Q: The target is the flagellar brake protein YcgR from Thauera aminoaromatica: MAELSTPSPASPAPLDGGRGDELEKFTLRGARQILQLLQDLITHRGLITAHTGGGHSFMTAVLKVDEERGRVVLDPSPDPQANRRALAAPRLTCVTQLDGIRIQFPLVGLGEGQDKGRPALFAPLPAEMLRLQRREFYRLQVPLAHELSCLLKAEDLARKPVEVSARVIDIGAGGVAVVVPTGAAEFVIGGTLPACRLALPDGEPIELDLEVRNLNRQTQRNGTEQLRVGLRFAALPRAADTRIQRYIFKTERALNAKARGGL

The starting binder is a nanobody, numbered sequentially along its chain: DVQLVESGGGLVQAGGSLRLSCAASGFTFSSYAMYWGRQAPGKGREWVSGISSGGGSTAYASSVKGRFTISRDNAKNTLYLQMNNLKPEDTALYYCAKQEWYSGEFPYWGQGTQVTVSS

A: All structures and outcomes here are computed predictions, not measurements.

Q: Does S57R with E100D sacrifice predicted binding strength?

A: No, predicted strength is about the same, so the starting design remains the parent. Binder Ser57, in CDR2, only grazes target Glu186 and Val188, whereas arginine rests against Glu155 and Glu186 in a shifted pose, with no net benefit. Binder position 100 makes no steady contact either way.

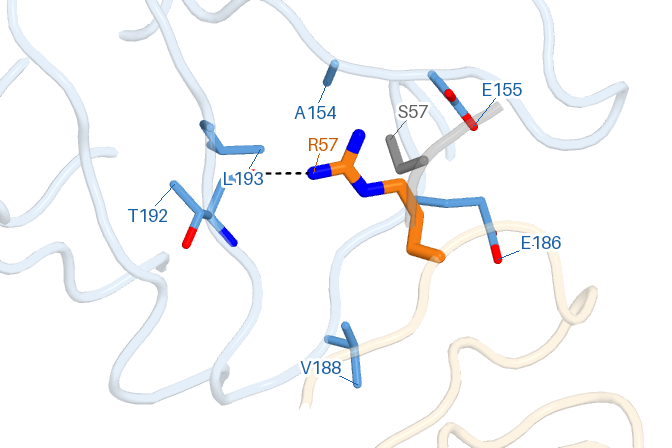
S57R near target Glu155 and Glu186, with the old side chain gray, the new one orange and target residues blue. Dashes in these pictures mark polar contacts in a single prediction; the description keeps to bonds found in a majority of the models.

Q: Does S52Q with Y102E cost us anything in modelled binding?

A: Yes, modelled binding weakens. In the parent, Ser52 hydrogen-bonds to target Glu186, while Tyr102, in CDR3, brushes target Asn216 and Arg217. The variant cannot be placed reliably, and either swap could be responsible.

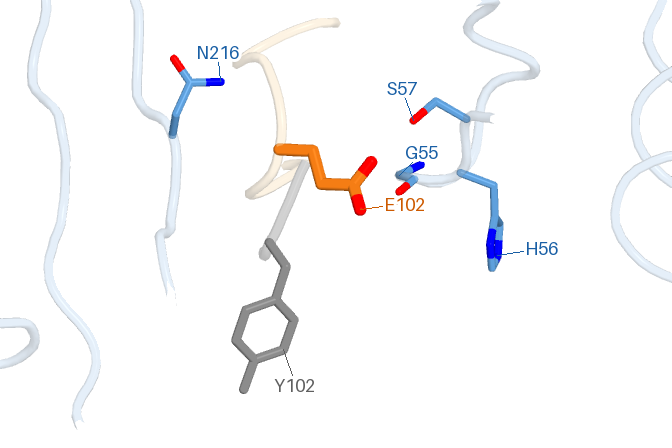
Y102E with target His56 and Asn216.

Q: Briefly: Q99E, E100D and Y102E, and binding?

A: They greatly impair predicted binding. The parent's three residues touch the target lightly at most, and the variant's pose is uncertain, so contacts explain little. Extra negative charge in CDR3 may be unfavorable.

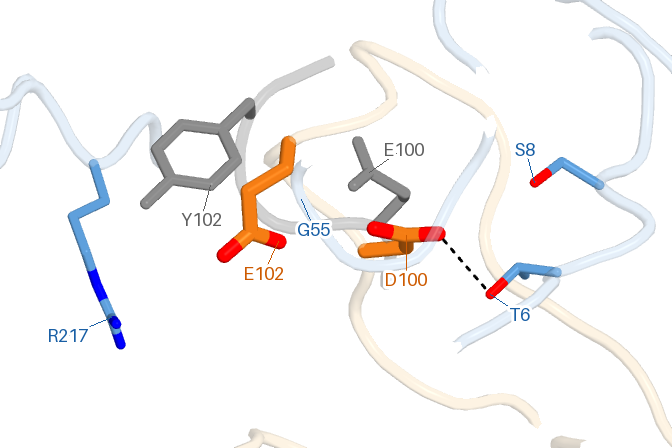
Y102E and E100D with target Gly55 and Arg217.

Q: True or false: G54S with E100D would cost some binding.

A: False; predicted binding improves, making this the parent. Binder Ser54 keeps glycine's backbone hydrogen bond to target Glu186, adds a side-chain bond to it, and gains a backbone bond to target Arg159. The pose shifts, and binder Ser53 loses its backbone bond to Glu186. The added bonds may help, though the serine is not tested alone.

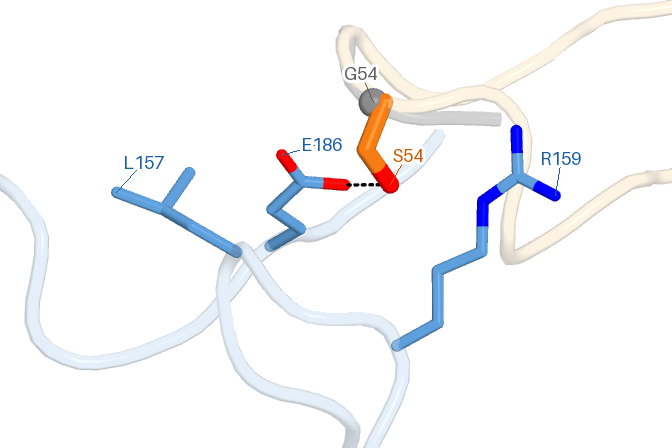
G54S with target Arg159 and Glu186.

Q: Do S53H, S54G and Y102E sacrifice binding strength?

A: Yes, much of the predicted strength goes. Both binder serines lose hydroxyls that bond to target Glu186, which may contribute, but no dependable pose emerges to show it.

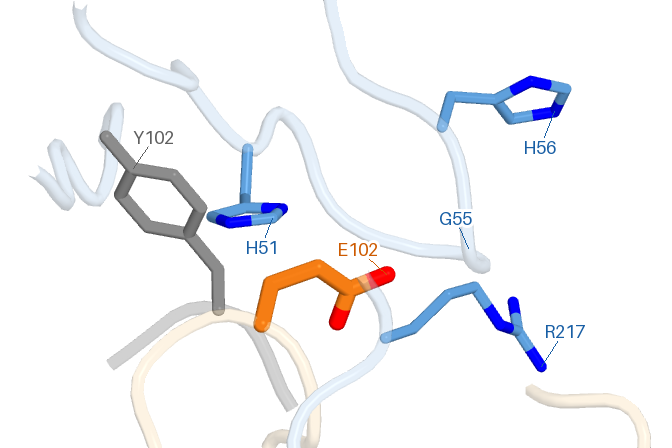
Y102E with target His51, His56 and Arg217.

Q: Do S54G, D100T and Y102E cost us anything?

A: Yes, computed binding falls steeply. The binder gives up Ser54's side-chain bond to target Glu186, while its Asp100 has no steady contact to lose. The new contacts are uncertain.

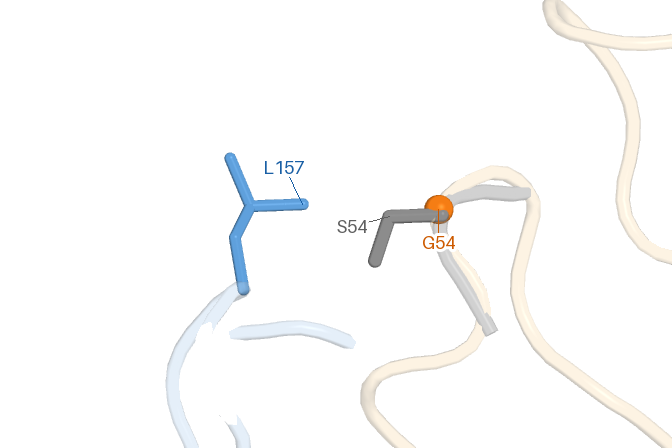
S54G with target Leu157.

Q: Briefly: what of Y35V, S52F, A59V and W101I?

A: They badly impair expected binding, leaving no trustworthy pose. In the parent, Tyr35 lies against target Val188 and Ile189, Ser52 bonds to target Glu186, Ala59 meets target Gly190, and Trp101 covers target Leu215, Arg217 and Leu227. Shrinking two aromatics while enlarging two small residues probably spoils that fit.

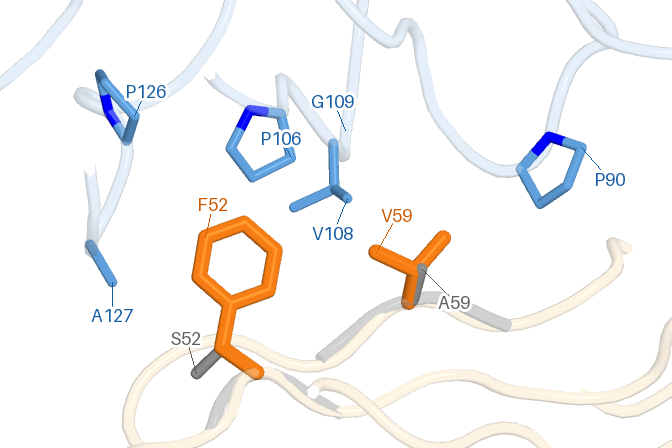
S52F and A59V with target Pro106, Val108 and Pro126.

Q: True or false: S54G with G104S would cost some binding.

A: True, and the predicted loss is large. Binder Ser54's hydroxyl goes, and binder Gly104, which skims target Leu215 and Asn216, acquires a side chain. That could crowd the loop or restrict its backbone, but the pose is too uncertain to tell.

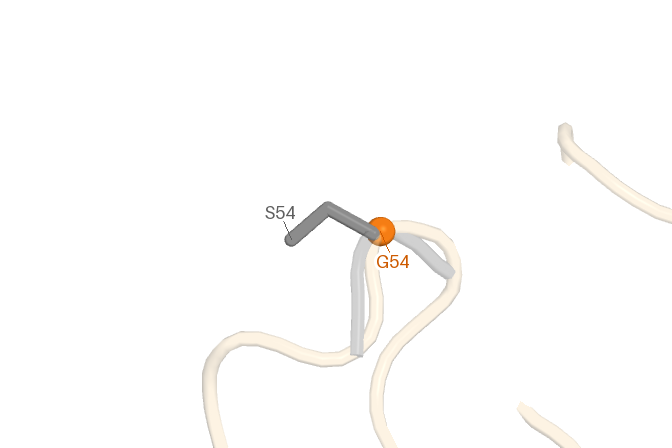
S54G, with no target residue close enough to draw.

Q: Do S54G, W101Y, S103W and E105T sacrifice strength?

A: No, predicted strength improves greatly, and this becomes the parent. In a shifted pose, binder Tyr101 retains tryptophan's contacts and adds a backbone hydrogen bond to target Asn216. Binder Trp103 reaches target Gln104 and Leu130, where serine only grazed Asn216, and binder Thr105 makes little contact. The broader CDR3 interface plausibly outweighs the bonds lost with Ser54.

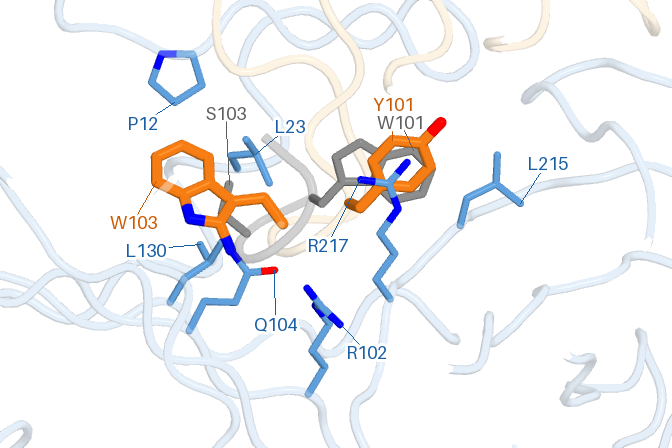
S103W and W101Y with target Gln104, Leu130, Leu215 and Arg217.

Q: Does D100E with Y102P cost us anything?

A: Yes, modelled binding drops sharply, with no reliable pose. This parent's Tyr102 sits against target His51 and Thr93, and its backbone bonds to target Arg102 and Gln104. Proline removes the aromatic ring and the backbone NH, and may distort the loop.

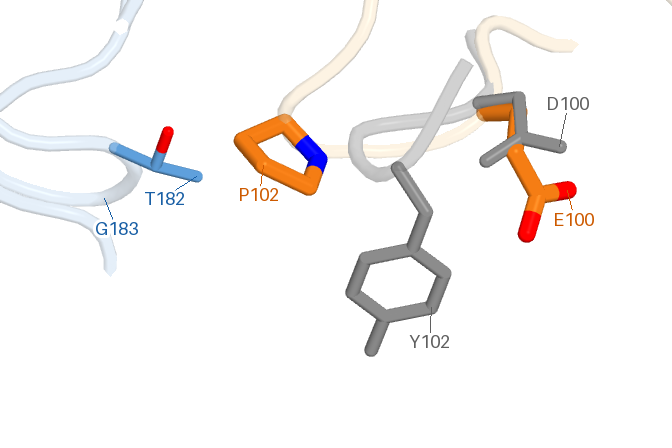
Y102P and D100E with target Thr182 and Gly183.

Q: Briefly: D100T plus Y102E, and binding?

A: They severely impair it in the prediction. The binder docks differently, with neither new residue in steady contact. Losing Tyr102's packing on target His51 and Thr93 may undermine the parent's arrangement.

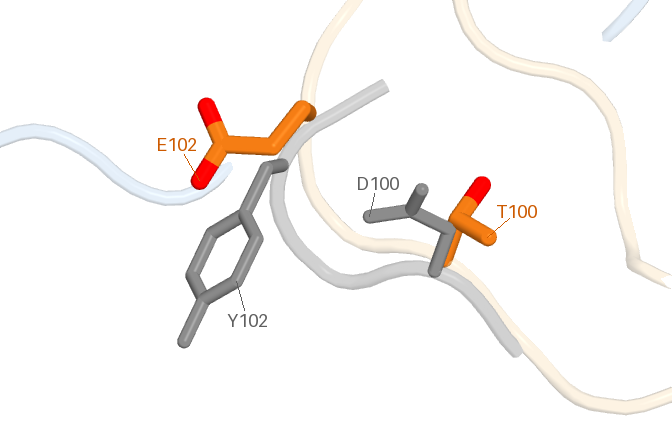
Y102E and D100T, with no target residue near enough to show.

Q: True or false: S52W would cost some binding.

A: True; predicted binding is far weaker. Binder Ser52 nestles against target Glu186 and hydrogen-bonds to it, while tryptophan yields no convincing pose. This lone swap suggests that the site needs a small side chain, a hydroxyl, or both.

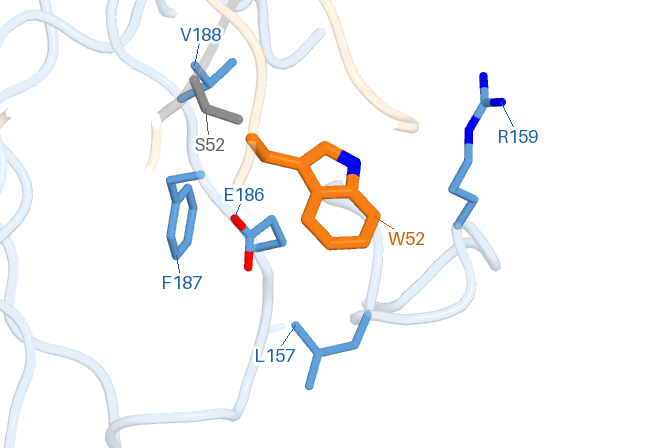
S52W with target Glu186, Phe187 and Val188.

Q: Does Y102E with P107D sacrifice strength?

A: Yes, computed strength falls a long way. The parent's Tyr102 contacts target His51 and Thr93, and its Pro107 contacts target Pro12. Two carboxylates may replace that packing poorly, although their placement is unresolved.

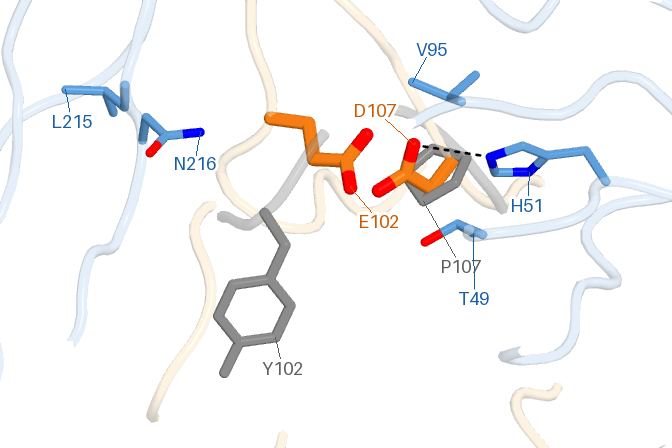
Y102E and P107D with target His51, Leu215 and Asn216.

Q: Does Y102H cost us anything?

A: No, it gains predicted binding and becomes the parent. The pose shifts, and binder His102 trades tyrosine's contacts for a backbone hydrogen bond to target Asn216. Aligning CDR3 with that target strand may matter more than the lost packing.

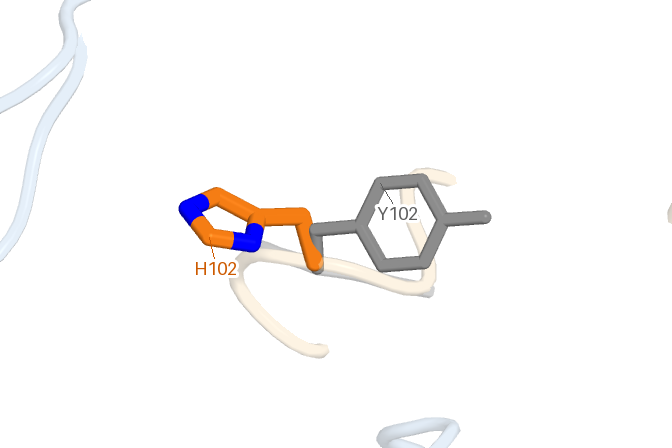
Y102H, with no target residue within drawing distance.

Q: Briefly: H102D, T105Y and P107S, and binding?

A: They improve modelled binding slightly and are carried forward. Binder Asp102 keeps the backbone bond to target Asn216. Binder Tyr105 exchanges threonine's hydrogen bond to target Arg102 for packing on Arg134, while binder Ser107 loses proline's contact with target His51. As the pose shifts, binder Trp103 gains target Arg102 and Leu132. No single swap can take the credit.

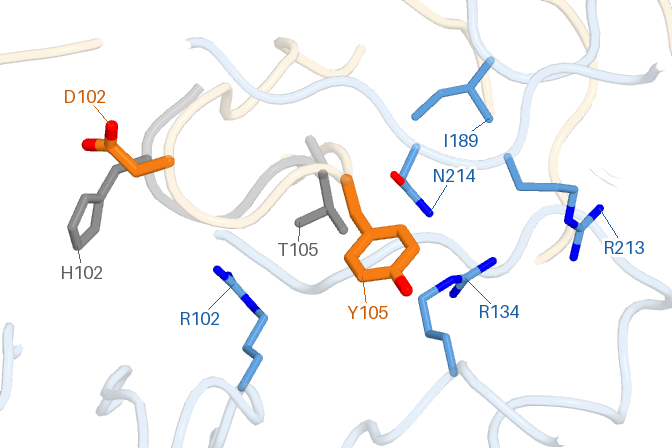
T105Y and H102D with target Arg102 and Arg134.

Q: True or false: G54N, G55Q, Y101Q and S107M would cost some binding.

A: True; expected binding suffers heavily, and no clear pose remains. The parent's two glycines bond through their backbones to target Glu186, and its Tyr101 spreads over target Leu215, Asn216, Arg217 and Leu227. The swaps may disturb both patches at once.

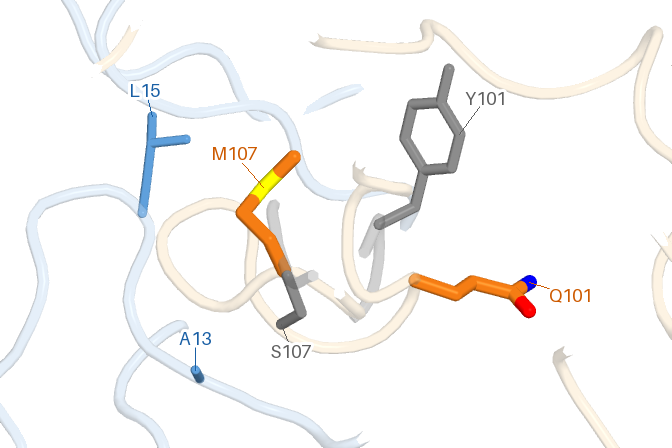
Y101Q and S107M with target Ala13 and Leu15.

Q: Do T58E, D102E, W103S and Y105T sacrifice strength?

A: No, predicted strength rises slightly, giving a new parent. Where binder Thr58 only brushed target Val188, Glu58 forms a salt bridge with target Arg159. Binder Glu102 keeps the backbone bond to target Asn216 in the shifted pose, while Ser103 and Thr105 surrender the aromatics' packing. The charge pairing may offset that loss.

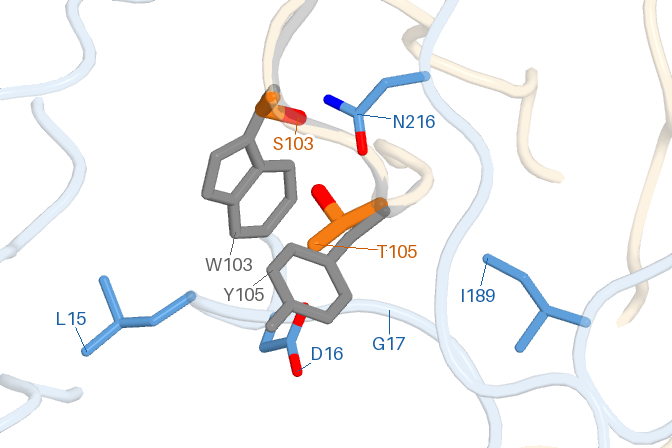
W103S and Y105T with target Ile189 and Asn216.

Q: Does F106L cost us anything?

A: Yes, a little computed binding is lost. Binder Phe106 rests on target Ile189, which the smaller leucine hardly reaches. Binder Tyr101 also loses its packing on target Asn216, though binder Ser103 picks up target Ala2. The ring seems to fill this hydrophobic spot better.

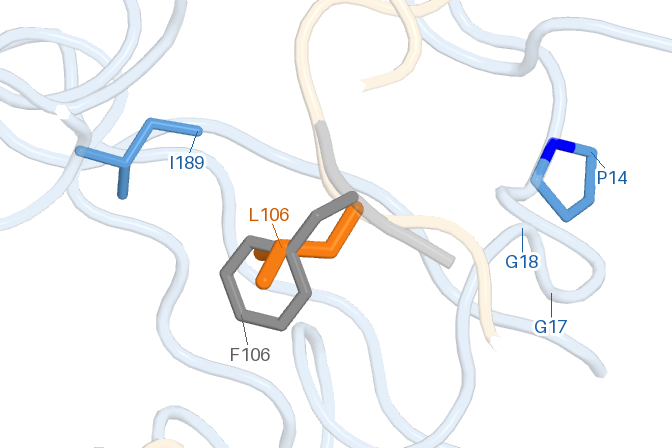
F106L with target Pro14 and Ile189.

Q: Briefly: S52I plus E102H, and binding?

A: They greatly impair predicted binding. Binder Ile52 lies against target Glu186, Phe187 and Val188 but cannot make serine's hydrogen bond. The pose shifts, and despite some new contacts, binder Gly54 and Gly55 lose their backbone bonds to target Glu186, as does binder Ser31 to target Arg217. Binder His102 keeps the bond to target Asn216, so isoleucine is the likelier cause.

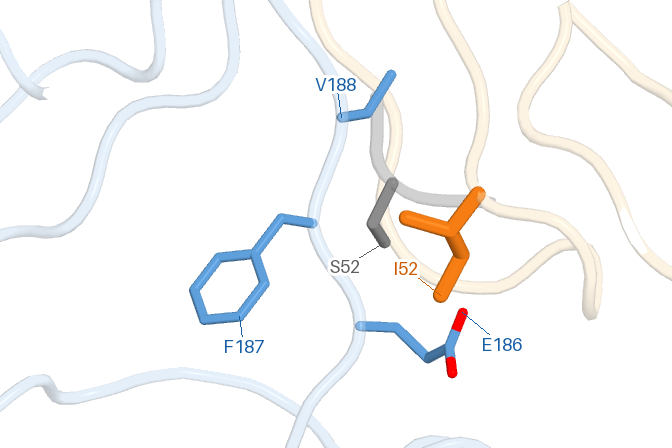
S52I with target Glu186, Phe187 and Val188.

Q: Which design comes out best overall?

A: The variant that introduces T58E, with far better predicted binding than the start. Its net changes are T58E, E100D, W101Y, Y102E, E105T and P107S.

Its sequence is: DVQLVESGGGLVQAGGSLRLSCAASGFTFSSYAMYWGRQAPGKGREWVSGISSGGGSEAYASSVKGRFTISRDNAKNTLYLQMNNLKPEDTALYYCAKQDYESGTFSYWGQGTQVTVSS

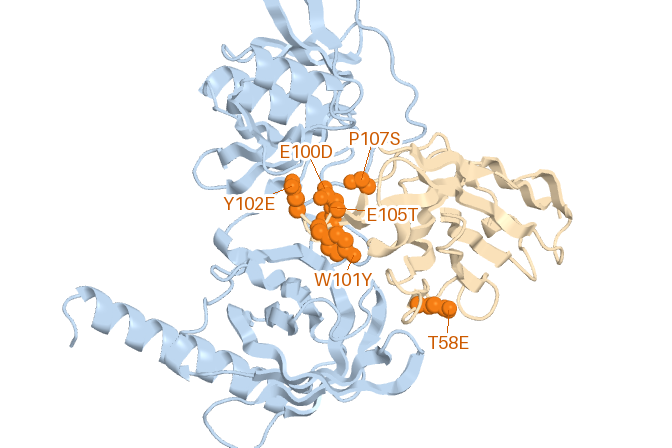
The final complex, with the target pale blue, the binder pale orange and side chains that differ from the start as orange spheres.

Q: What does this target want from a binder?

A: The predictions favor a compact CDR2 around target Glu186. Binder Ser52 supplies a hydroxyl, and Gly54, Gly55 and Gly56 supply backbone hydrogen bonds, though serine also fits at 54. Nearby, an acidic residue at binder position 58 can pair with target Arg159.

They also favor aromatics on the target's nonpolar surfaces: binder Tyr35 and Phe106 on target Ile189, and binder Tyr101 across target Leu215, Arg217 and Leu227. Binder Trp47 and Ala59 cover target Gly190.

CDR3 fastens to the target strand from Leu215 to Arg217 through binder Gln99 and the backbones of Tyr101, Glu102 and Gly104. Position 102 appears to depend on context: every variant that replaces its tyrosine directly with glutamate fares worse, always alongside other swaps, yet histidine, aspartate and glutamate all fit once its backbone bonds to target Asn216.

The predictions argue against bulk at binder position 52 and, mildly, against shrinking Phe106. Proline at 102, a nonaromatic residue at 35 or 101, and side chains at 55 or 104 also look risky, though that evidence comes only from combined swaps.